Notes on a nanobody against a SWIM zinc finger protein

One glutamate stands out on this site: it is the only acidic residue in a patch made mostly of greasy side chains, with a few basic ones at its edges. The target is a SWIM zinc finger family protein from Bacteria, and the sequence used may be one domain of it. The binder is a nanobody, a single antibody domain that usually grips its target through three loops, CDR1, CDR2 and CDR3. Structures and binding effects alike are computed, not measured, so however plausible they look, they remain predictions.

Target: MDLMTFIGKSSEANIGKAIREFSFRPPRVEIVEERENLVKAYVSTSEGGNFAVMLSEDTASCGCRDNFQKGEICKHILVLVFHLIKERNP
Starting design: QVQLVESGGGLVQAGASLRLSCAASGSISGILILTPGWYRQAPGKQRELVAAIGWFGGETNYADSVKGRFTISRDRAKNMVYLQMNSLKPEDTAVYYCNFLYIEGGRMLDSWGQGTQVTVSS

This is the structural model for those sequences.
Amino acid sequence: MDLMTFIGKSSEANIGKAIREFSFRPPRVEIVEERENLVKAYVSTSEGGNFAVMLSEDTASCGCRDNFQKGEICKHILVLVFHLIKERNP
Amino acid sequence: QVQLVESGGGLVQAGASLRLSCAASGSISGILILTPGWYRQAPGKQRELVAAIGWFGGETNYADSVKGRFTISRDRAKNMVYLQMNSLKPEDTAVYYCNFLYIEGGRMLDSWGQGTQVTVSS
């Protein structure tokens, strides 16, 4: 799974929101399952909610409005992506 | 990797202002800059965060000791980060370092400048 693919599909606005959470308001990320082509996690941010996020090979899903209704790569997906990149390169 | 050069340090009297600049050089294409920041280290002390800014959203965070006196900003077109330091105090004396947190080649990396000395005399 190429995590950079999800960043490449993202808007600047959602990248900015994810940076705000990741860098200034550390989110909670709970990895439920992690395989080569699948990650399932719960993500909660400073604005609340505890969203189920899934990364599968080249697709991502989240139950939030930005992803579920608009199909965007939301801040919750991006926070998970940043978390995984950081973990894999301590 | 990103290379950083700080400038704008110097010797000033208490109450004066200084503006630090940090220029990012090298190939910036193909990287994702996350969070530039300024850190400082006084003799015999640990390096501490002074200010940070989100590259895309522009959200800021400041150490309590500098709130209301220091302002961080960035110019994405020029790959520059600035620290405006007003009402300087002797306790602001330190070497100031620029830092960029970024993603390159699927890795989360930090780059640091060599530092610029700020000395505030009473």
């Amino acid at each position: 799974m190429d995590l950079m693919t999800f960043i490449g599909k993202s808007s600047e606005a959602n990248i900015g929101k994810a940076i705000r959470e990741f860098s200034f308001r550390p989110p909670r990320v709970e990895i439920v399952e992690e395989r080569e082509n699948l990650v399932k996690a719960y993500v909660s941010t400073s604005e609340g909610g505890n969203f189920a996020v899934m990364l599968s090979e080249d697709t991502a899903s989240c139950g939030c409005r930005d992803n579920f209704q608009k199909g965007e790569i939301c801040k919750h997906i991006l926070v998970l992506v940043f978390h995984l990149i950081k973990e894999r390169n301590p | 990797q990103v290379q950083l050069v700080e400038s704008g340090g110097g010797l000033v009297q208490a109450g004066a202002s200084l503006r630090l600049s940090c220029a990012a050089s090298g190939s910036i294409s193909g990287i994702l800059i996350l969070t530039p920041g300024w850190y400082r280290q006084a003799p015999g002390k640990q390096r501490e965060l002074v200010a940070a800014i989100g590259w895309f959203g522009g959200e800021t965070n400041y150490a309590d000791s500098v709130k209301g006196r220091f302002t961080i900003s960035r110019d994405r077109a020029k790959n520059m980060v600035y620290l405006q330091m007003n009402s300087l105090k002797p306790e602001d004396t330190a070497v100031y370092y620029c830092n960029f947190l970024y993603i390159e080649g699927g890795r989360m990396l930090d780059s640091w400048g060599q530092g610029t000395q700020v000395t505030v005399s009473s």

Residues are numbered sequentially along each chain as shown, not by an antibody scheme. The glutamate is target E12, and in the starting model binder R76, a framework residue, forms a salt bridge with it. Around it, target I7, I15, I19, F22, F24, F82 and I85 offer a hydrophobic surface, with R20 and K86 adding positive charge. CDR1 and CDR2 cover much of this surface, while CDR3 reaches M4, F82, I85 and the loop residue N89. Each mutant below is compared with the incumbent, the best design so far, which at first is the starting design.

1. The first mutant carries L32E/L34I/F56L/L109T, touching all three CDRs. It is computed to be strongly unfavorable, and the incumbent stays. In the incumbent, L32 packs against target I7 and F82, L34 against I19 and F82, and F56 against E12, I15 and I19, while L109 only grazes N89. The mutant has no reliably modelled placement, so its new contacts cannot be read. A negative charge at position 32 suits a greasy surface poorly and may contribute, but four swaps made together cannot be separated.

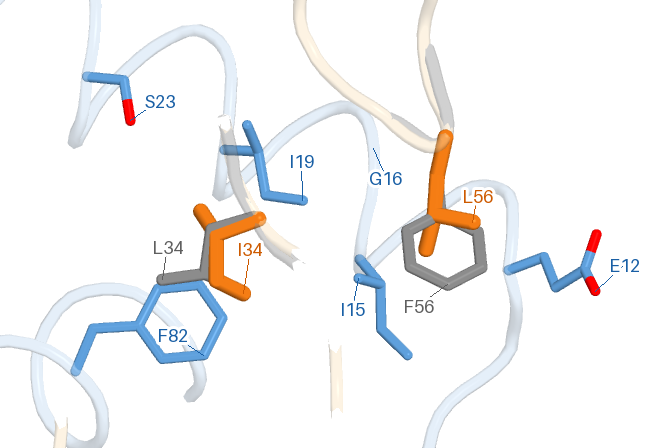
Close-up of F56L and L34I laid onto the earlier design's pose, with the old side chain gray, the new one orange and target residues E12, I15, G16, I19, S23 and F82 blue. Only one of the repeated predictions is pictured each time, with dashes for its possible hydrogen bonds; the text counts only contacts that most of the models share.

2. The next mutant makes one swap in CDR2, F56Y. The computed effect is neutral, neither favorable nor unfavorable, so the incumbent is kept. Phenylalanine packs on target E12, I15 and I19, and tyrosine packs on the same three. Both side chains are aromatic and close in size, which probably explains why so little changes.

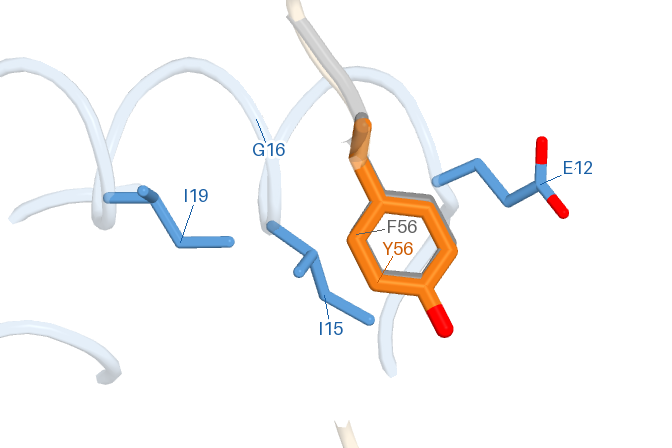
Close-up of F56Y, with target residues E12, I15, G16 and I19.

3. This mutant has E59D, also in CDR2. It is computed to be favorable, by a plain margin, and becomes the incumbent. Aspartate is one carbon shorter than glutamate but carries the same negative charge, and both pack on target R20 and F24. Elsewhere, L32 loses its packing on F82. The listed contacts therefore do not explain the gain.

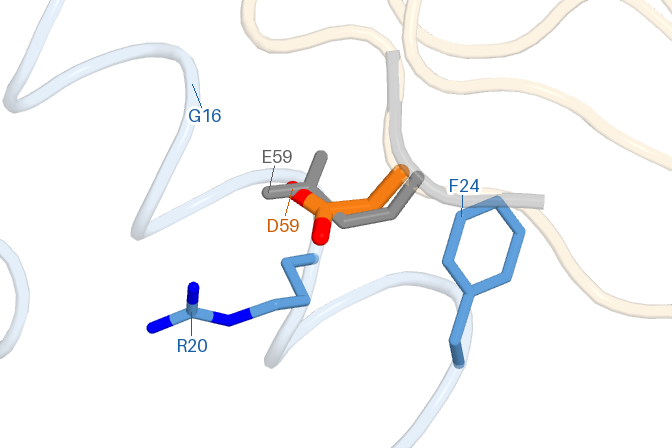
Close-up of E59D, with target residues G16, R20 and F24.

4. Here A52L/F56R in CDR2 join I103W/G106L in CDR3. Computed to be strongly unfavorable, the mutant is dropped. Before the swaps, A52 packs on target F24, F56 on E12, I15 and I19, and I103 on M4, F82 and I85, while G106 lightly touches M4 and I85. Afterwards the model offers no dependable pose. R56 would bring a charge to the isoleucines I15 and I19, a likely poor match even with E12 nearby, but the blame cannot be assigned to any one swap.

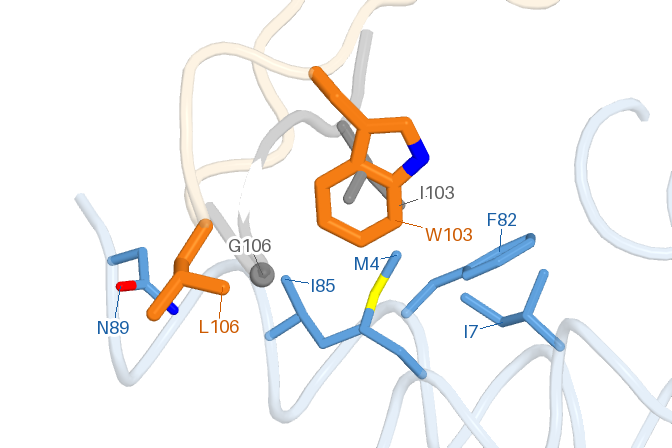
Close-up of I103W and G106L, with target residues M4, I7, F82, I85 and N89.

5. A single CDR1 swap, L32F, defines this mutant. Its computed effect is favorable, again plainly so, and it takes over as incumbent. In the previous incumbent, L32 packs only on target I7; F32 packs on I7, I15 and F82. L34 also gains packing on F22, and D59 now forms a salt bridge with R20. The larger, aromatic side chain probably covers more of the hydrophobic surface.

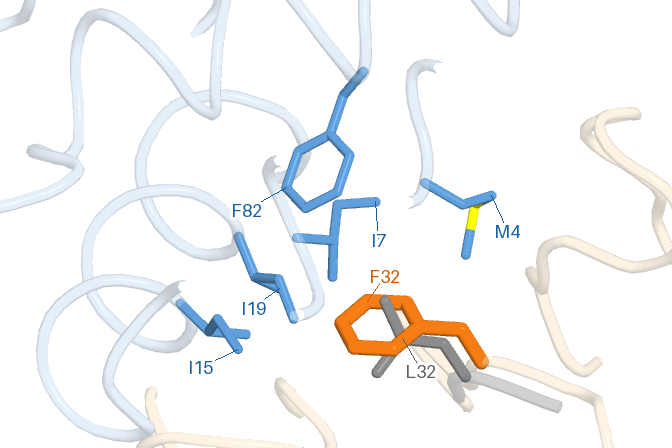
Close-up of L32F, with target residues M4, I7, I15, I19 and F82.

6. Now F32V/I33L in CDR1 are combined with I53V/F56L in CDR2. The combination is computed to be strongly unfavorable, and the incumbent holds. V32 keeps target I7 but gives up I15 and F82, and L56 keeps E12 and I15 but gives up I19. Positions 33 and 53 make only slight contact, with I19 and F24 respectively, before and after. L34 also loses F22. Valine is much smaller than phenylalanine, so lost coverage at position 32 may matter, though the set does not isolate it.

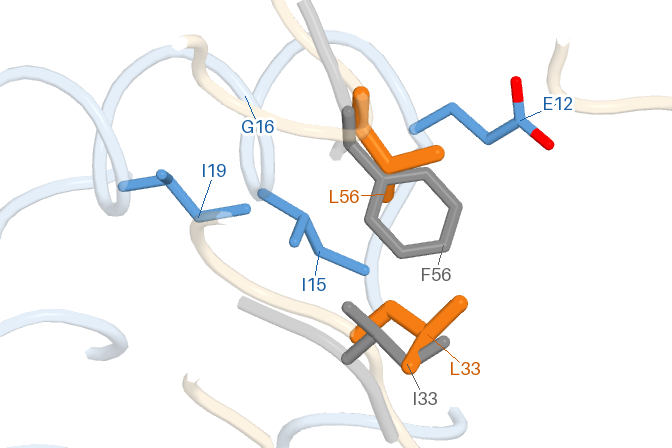
Close-up of F56L and I33L, with target residues E12, I15, G16 and I19.

7. G54A, in CDR2, is the only swap in this mutant. It is computed to be neutral, and the incumbent is unchanged. Glycine lightly touches target I19 and F24, whereas alanine packs on I19. In exchange, D59 no longer packs on F24. The small gain and small loss may simply offset each other.

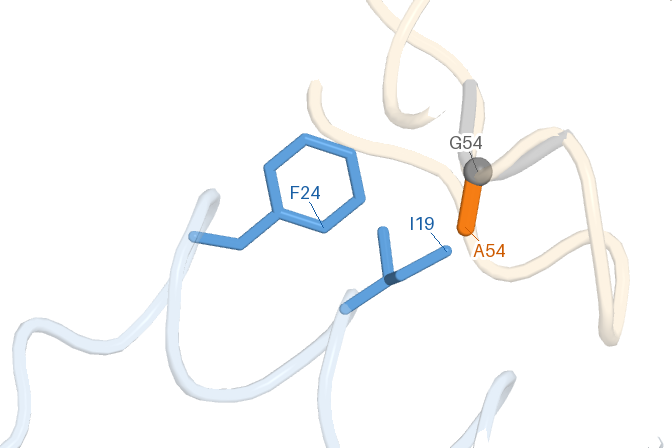
Close-up of G54A, with target residues I19 and F24.

8. This mutant tests G105S in CDR3. Neither favorable nor unfavorable by computation, it leaves the incumbent in place. Position 105 has no steady contact with the target as glycine or as serine. A small polar side chain that meets nothing on the target would be expected to change little.

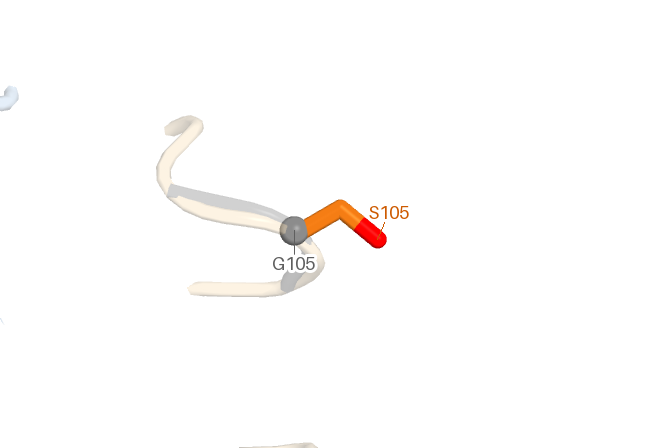
Close-up of G105S, with no target residue close enough to be drawn.

9. Four swaps arrive together: P36A in CDR1, F56I in CDR2, and L101N/G106L in CDR3. The set is computed to be favorable, by a plain margin, and is carried forward as the incumbent. Position 36 has no steady target contact in either form. I56 keeps target E12 and I15 but loses I19, and N101 gives up light touches to F22 and S23. L106 packs on M4 and I85, and its backbone hydrogen-bonds to N89. F32 gains I19, but T35 loses its packing on S23 and hydrogen bond to it, and D59 loses packing on F24. Leucine's greasy side chain may help at position 106, yet the gain belongs to the set.

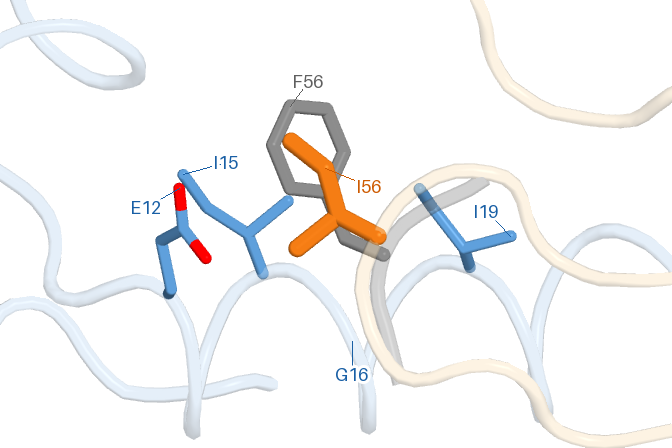
Close-up of F56I, with target residues E12, I15, G16 and I19.

10. F32M/T35M in CDR1, G57K in CDR2 and I103V in CDR3 make up this mutant. Computed to be strongly unfavorable, it does not displace the incumbent. There, F32 packs on target I7, I15, I19 and F82, T35 on F24, and I103 on M4, F82 and I85, with G57 just touching G16. None of the new contacts can be placed with confidence. Methionine at 32 is greasy but not aromatic and may replace phenylalanine poorly; the other three swaps remain equally open to suspicion.

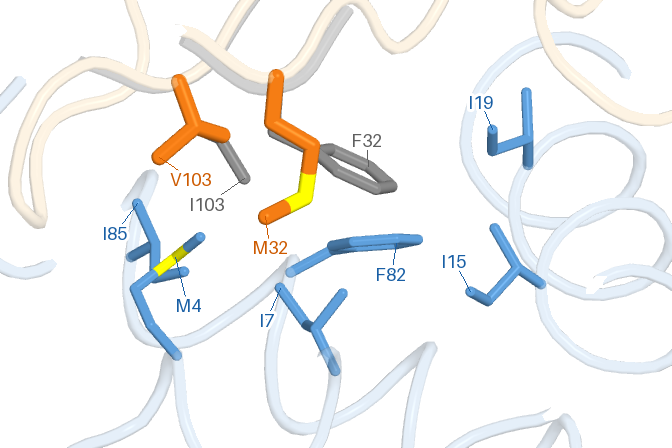
Close-up of F32M and I103V laid onto the earlier design's pose, with target residues M4, I7, I15, I19, F82 and I85.

11. One CDR3 swap, L106N, is tried next. It is computed to be neutral, so the incumbent remains. Leucine packs on target M4 and I85, and its backbone hydrogen-bonds to N89. Asparagine loses the packing but keeps the backbone bond. The side chain's hydrophobic contacts therefore seem to add little to predicted binding here.

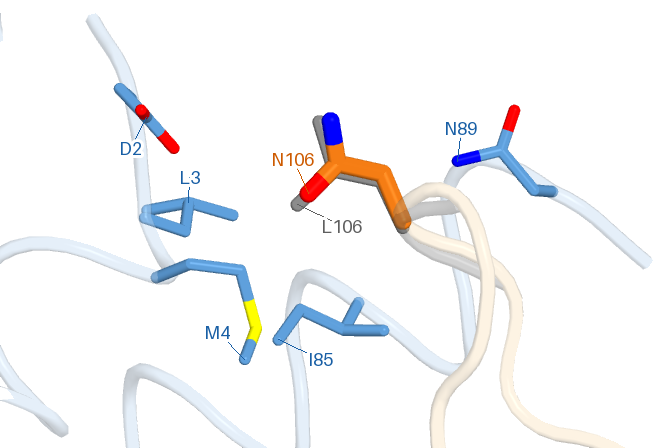
Close-up of L106N, with target residues D2, L3, M4, I85 and N89.

12. In CDR1, this mutant swaps I33V. The effect is computed to be neutral, and the incumbent is retained. Both side chains make only a slight contact with target I19. Valine is just one carbon smaller and equally greasy, so a small effect is unsurprising.

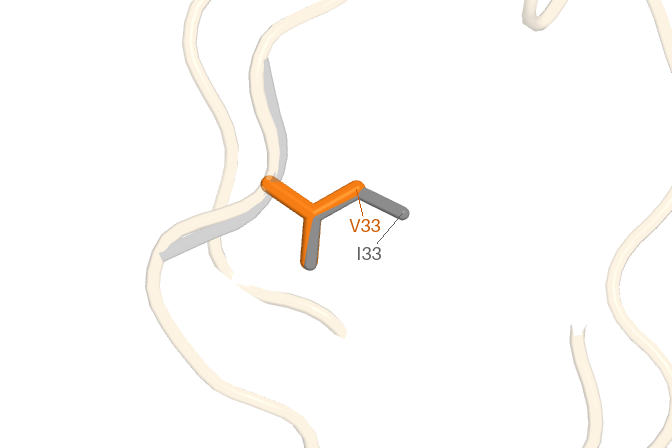
Close-up of I33V, with no target residue close enough to be drawn.

13. L34A in CDR1, I53T/T60Y in CDR2 and I103V in CDR3 are combined. This mutant is computed to be strongly unfavorable, and the incumbent stands. L34 packs on target F22 and F82, and I103 on M4, F82 and I85; I53 and T60 each brush F24. The mutant's own pose is too uncertain to interpret. Alanine is much smaller than leucine and may leave the two phenylalanines less well covered, but no single swap is isolated.

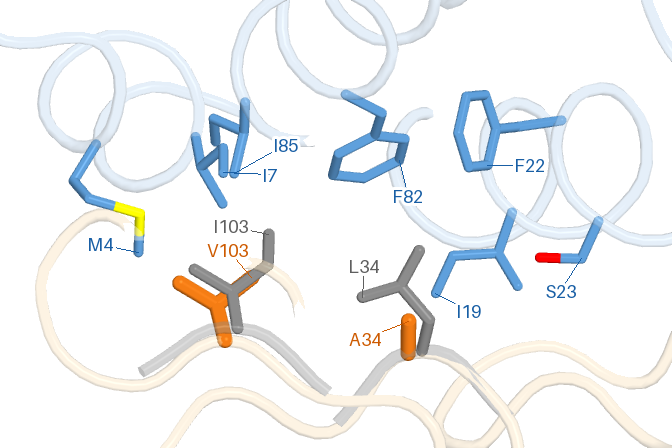
Close-up of I103V and L34A laid onto the earlier design's pose, with target residues M4, I7, I19, F22, S23, F82 and I85.

14. Position 54 in CDR2 returns, this time with G54R alone. The swap is computed to be strongly unfavorable, and the incumbent is kept. Glycine makes only light contact with target I19 and F24, and with arginine the model finds no trustworthy placement. Arginine is far larger than glycine or alanine, so there may be no room for it.

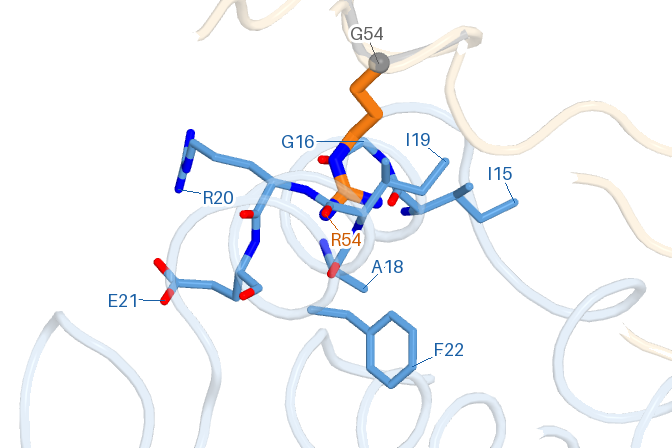
Close-up of G54R laid onto the earlier design's pose, with target residues I15, G16, A18, I19, R20, E21 and F22.

15. This mutant joins I28M/S29A/I33V in CDR1 to L106G in CDR3. By computation it is neutral, and the incumbent does not change. Positions 28 and 29 have no steady target contact before or after, and position 33 still only touches I19. G106 loses the packing on M4 and I85 and the backbone hydrogen bond to N89, keeping light touches to I85, R88 and N89. M108 gains packing on I85, while F32 loses I19. The gained contact may partly offset the losses.

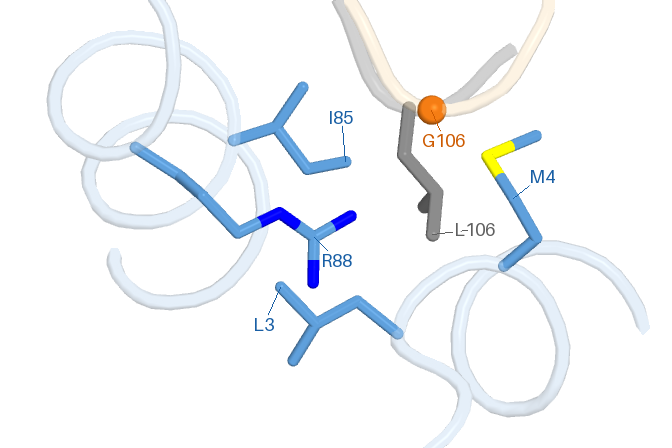
Close-up of L106G, with target residues L3, M4, I85 and R88.

16. G54F, again in CDR2, is a lone swap. It is computed to be strongly unfavorable, and the incumbent survives. F54 packs on target I19, R20, S23 and F24, and L34 gains I19. Against that, N61 loses F24, and L106 loses its backbone hydrogen bond to N89. The contact gains do not account for the result; a side chain this large may disturb the surrounding fit.

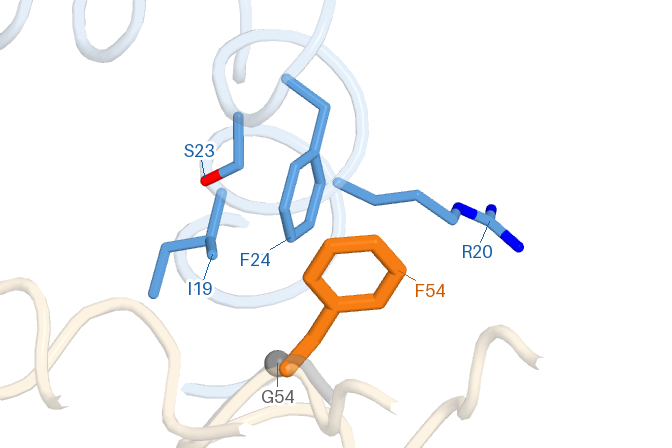
Close-up of G54F, with target residues I19, R20, S23 and F24.

The best design is therefore the incumbent set by mutant 9. It differs from the start by L32F, P36A, F56I, E59D, L101N and G106L, and is computed to be far more favorable than the start.

Best design: QVQLVESGGGLVQAGASLRLSCAASGSISGIFILTAGWYRQAPGKQRELVAAIGWIGGDTNYADSVKGRFTISRDRAKNMVYLQMNSLKPEDTAVYYCNFNYIEGLRMLDSWGQGTQVTVSS

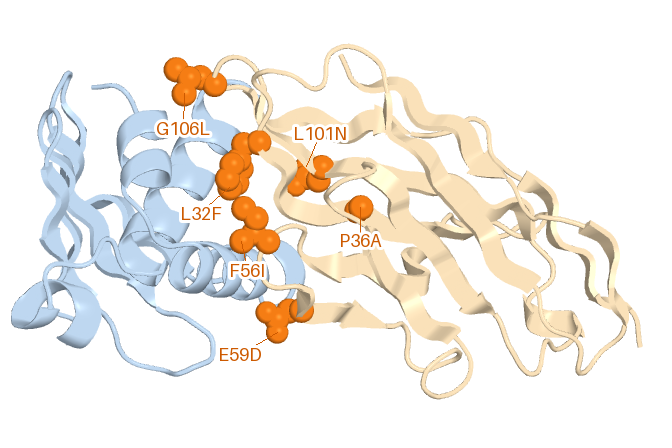
The whole final complex, with the target pale blue, the binder pale orange and the side chains that differ from the start shown as orange spheres.

What does this target want from a binder? The predictions favor a greasy CDR1 face. Position 32 has the clearest case: phenylalanine improves on leucine by itself, while glutamate, valine and methionine appear only in failing combinations. Leucine at 34 and isoleucine at 103 also carry hydrophobic contacts in the best model, and every set that changes them fails, though neither was tested alone.

In CDR2, the predictions favor a short acid at position 59, where aspartate beats glutamate and is modelled in a salt bridge with target R20. Position 54 should stay small: alanine is tolerated, but arginine and phenylalanine are each strongly unfavorable alone. Position 56 is subtler. Phenylalanine and tyrosine are computed to be equivalent, isoleucine belongs to a favorable set, and leucine and arginine occur only in failing ones. R76 keeps its modelled salt bridge with target E12 and was never varied, so its importance is untested.

The CDR3 tip is more forgiving. At position 106, asparagine matches leucine, and glycine does so within a set, so packing there looks optional. Serine at 105 and valine at 33 are also neutral. The broader lesson is to cover the greasy surface, pair acid with R20, avoid bulk at 54, and not judge a swap by its contact gains alone.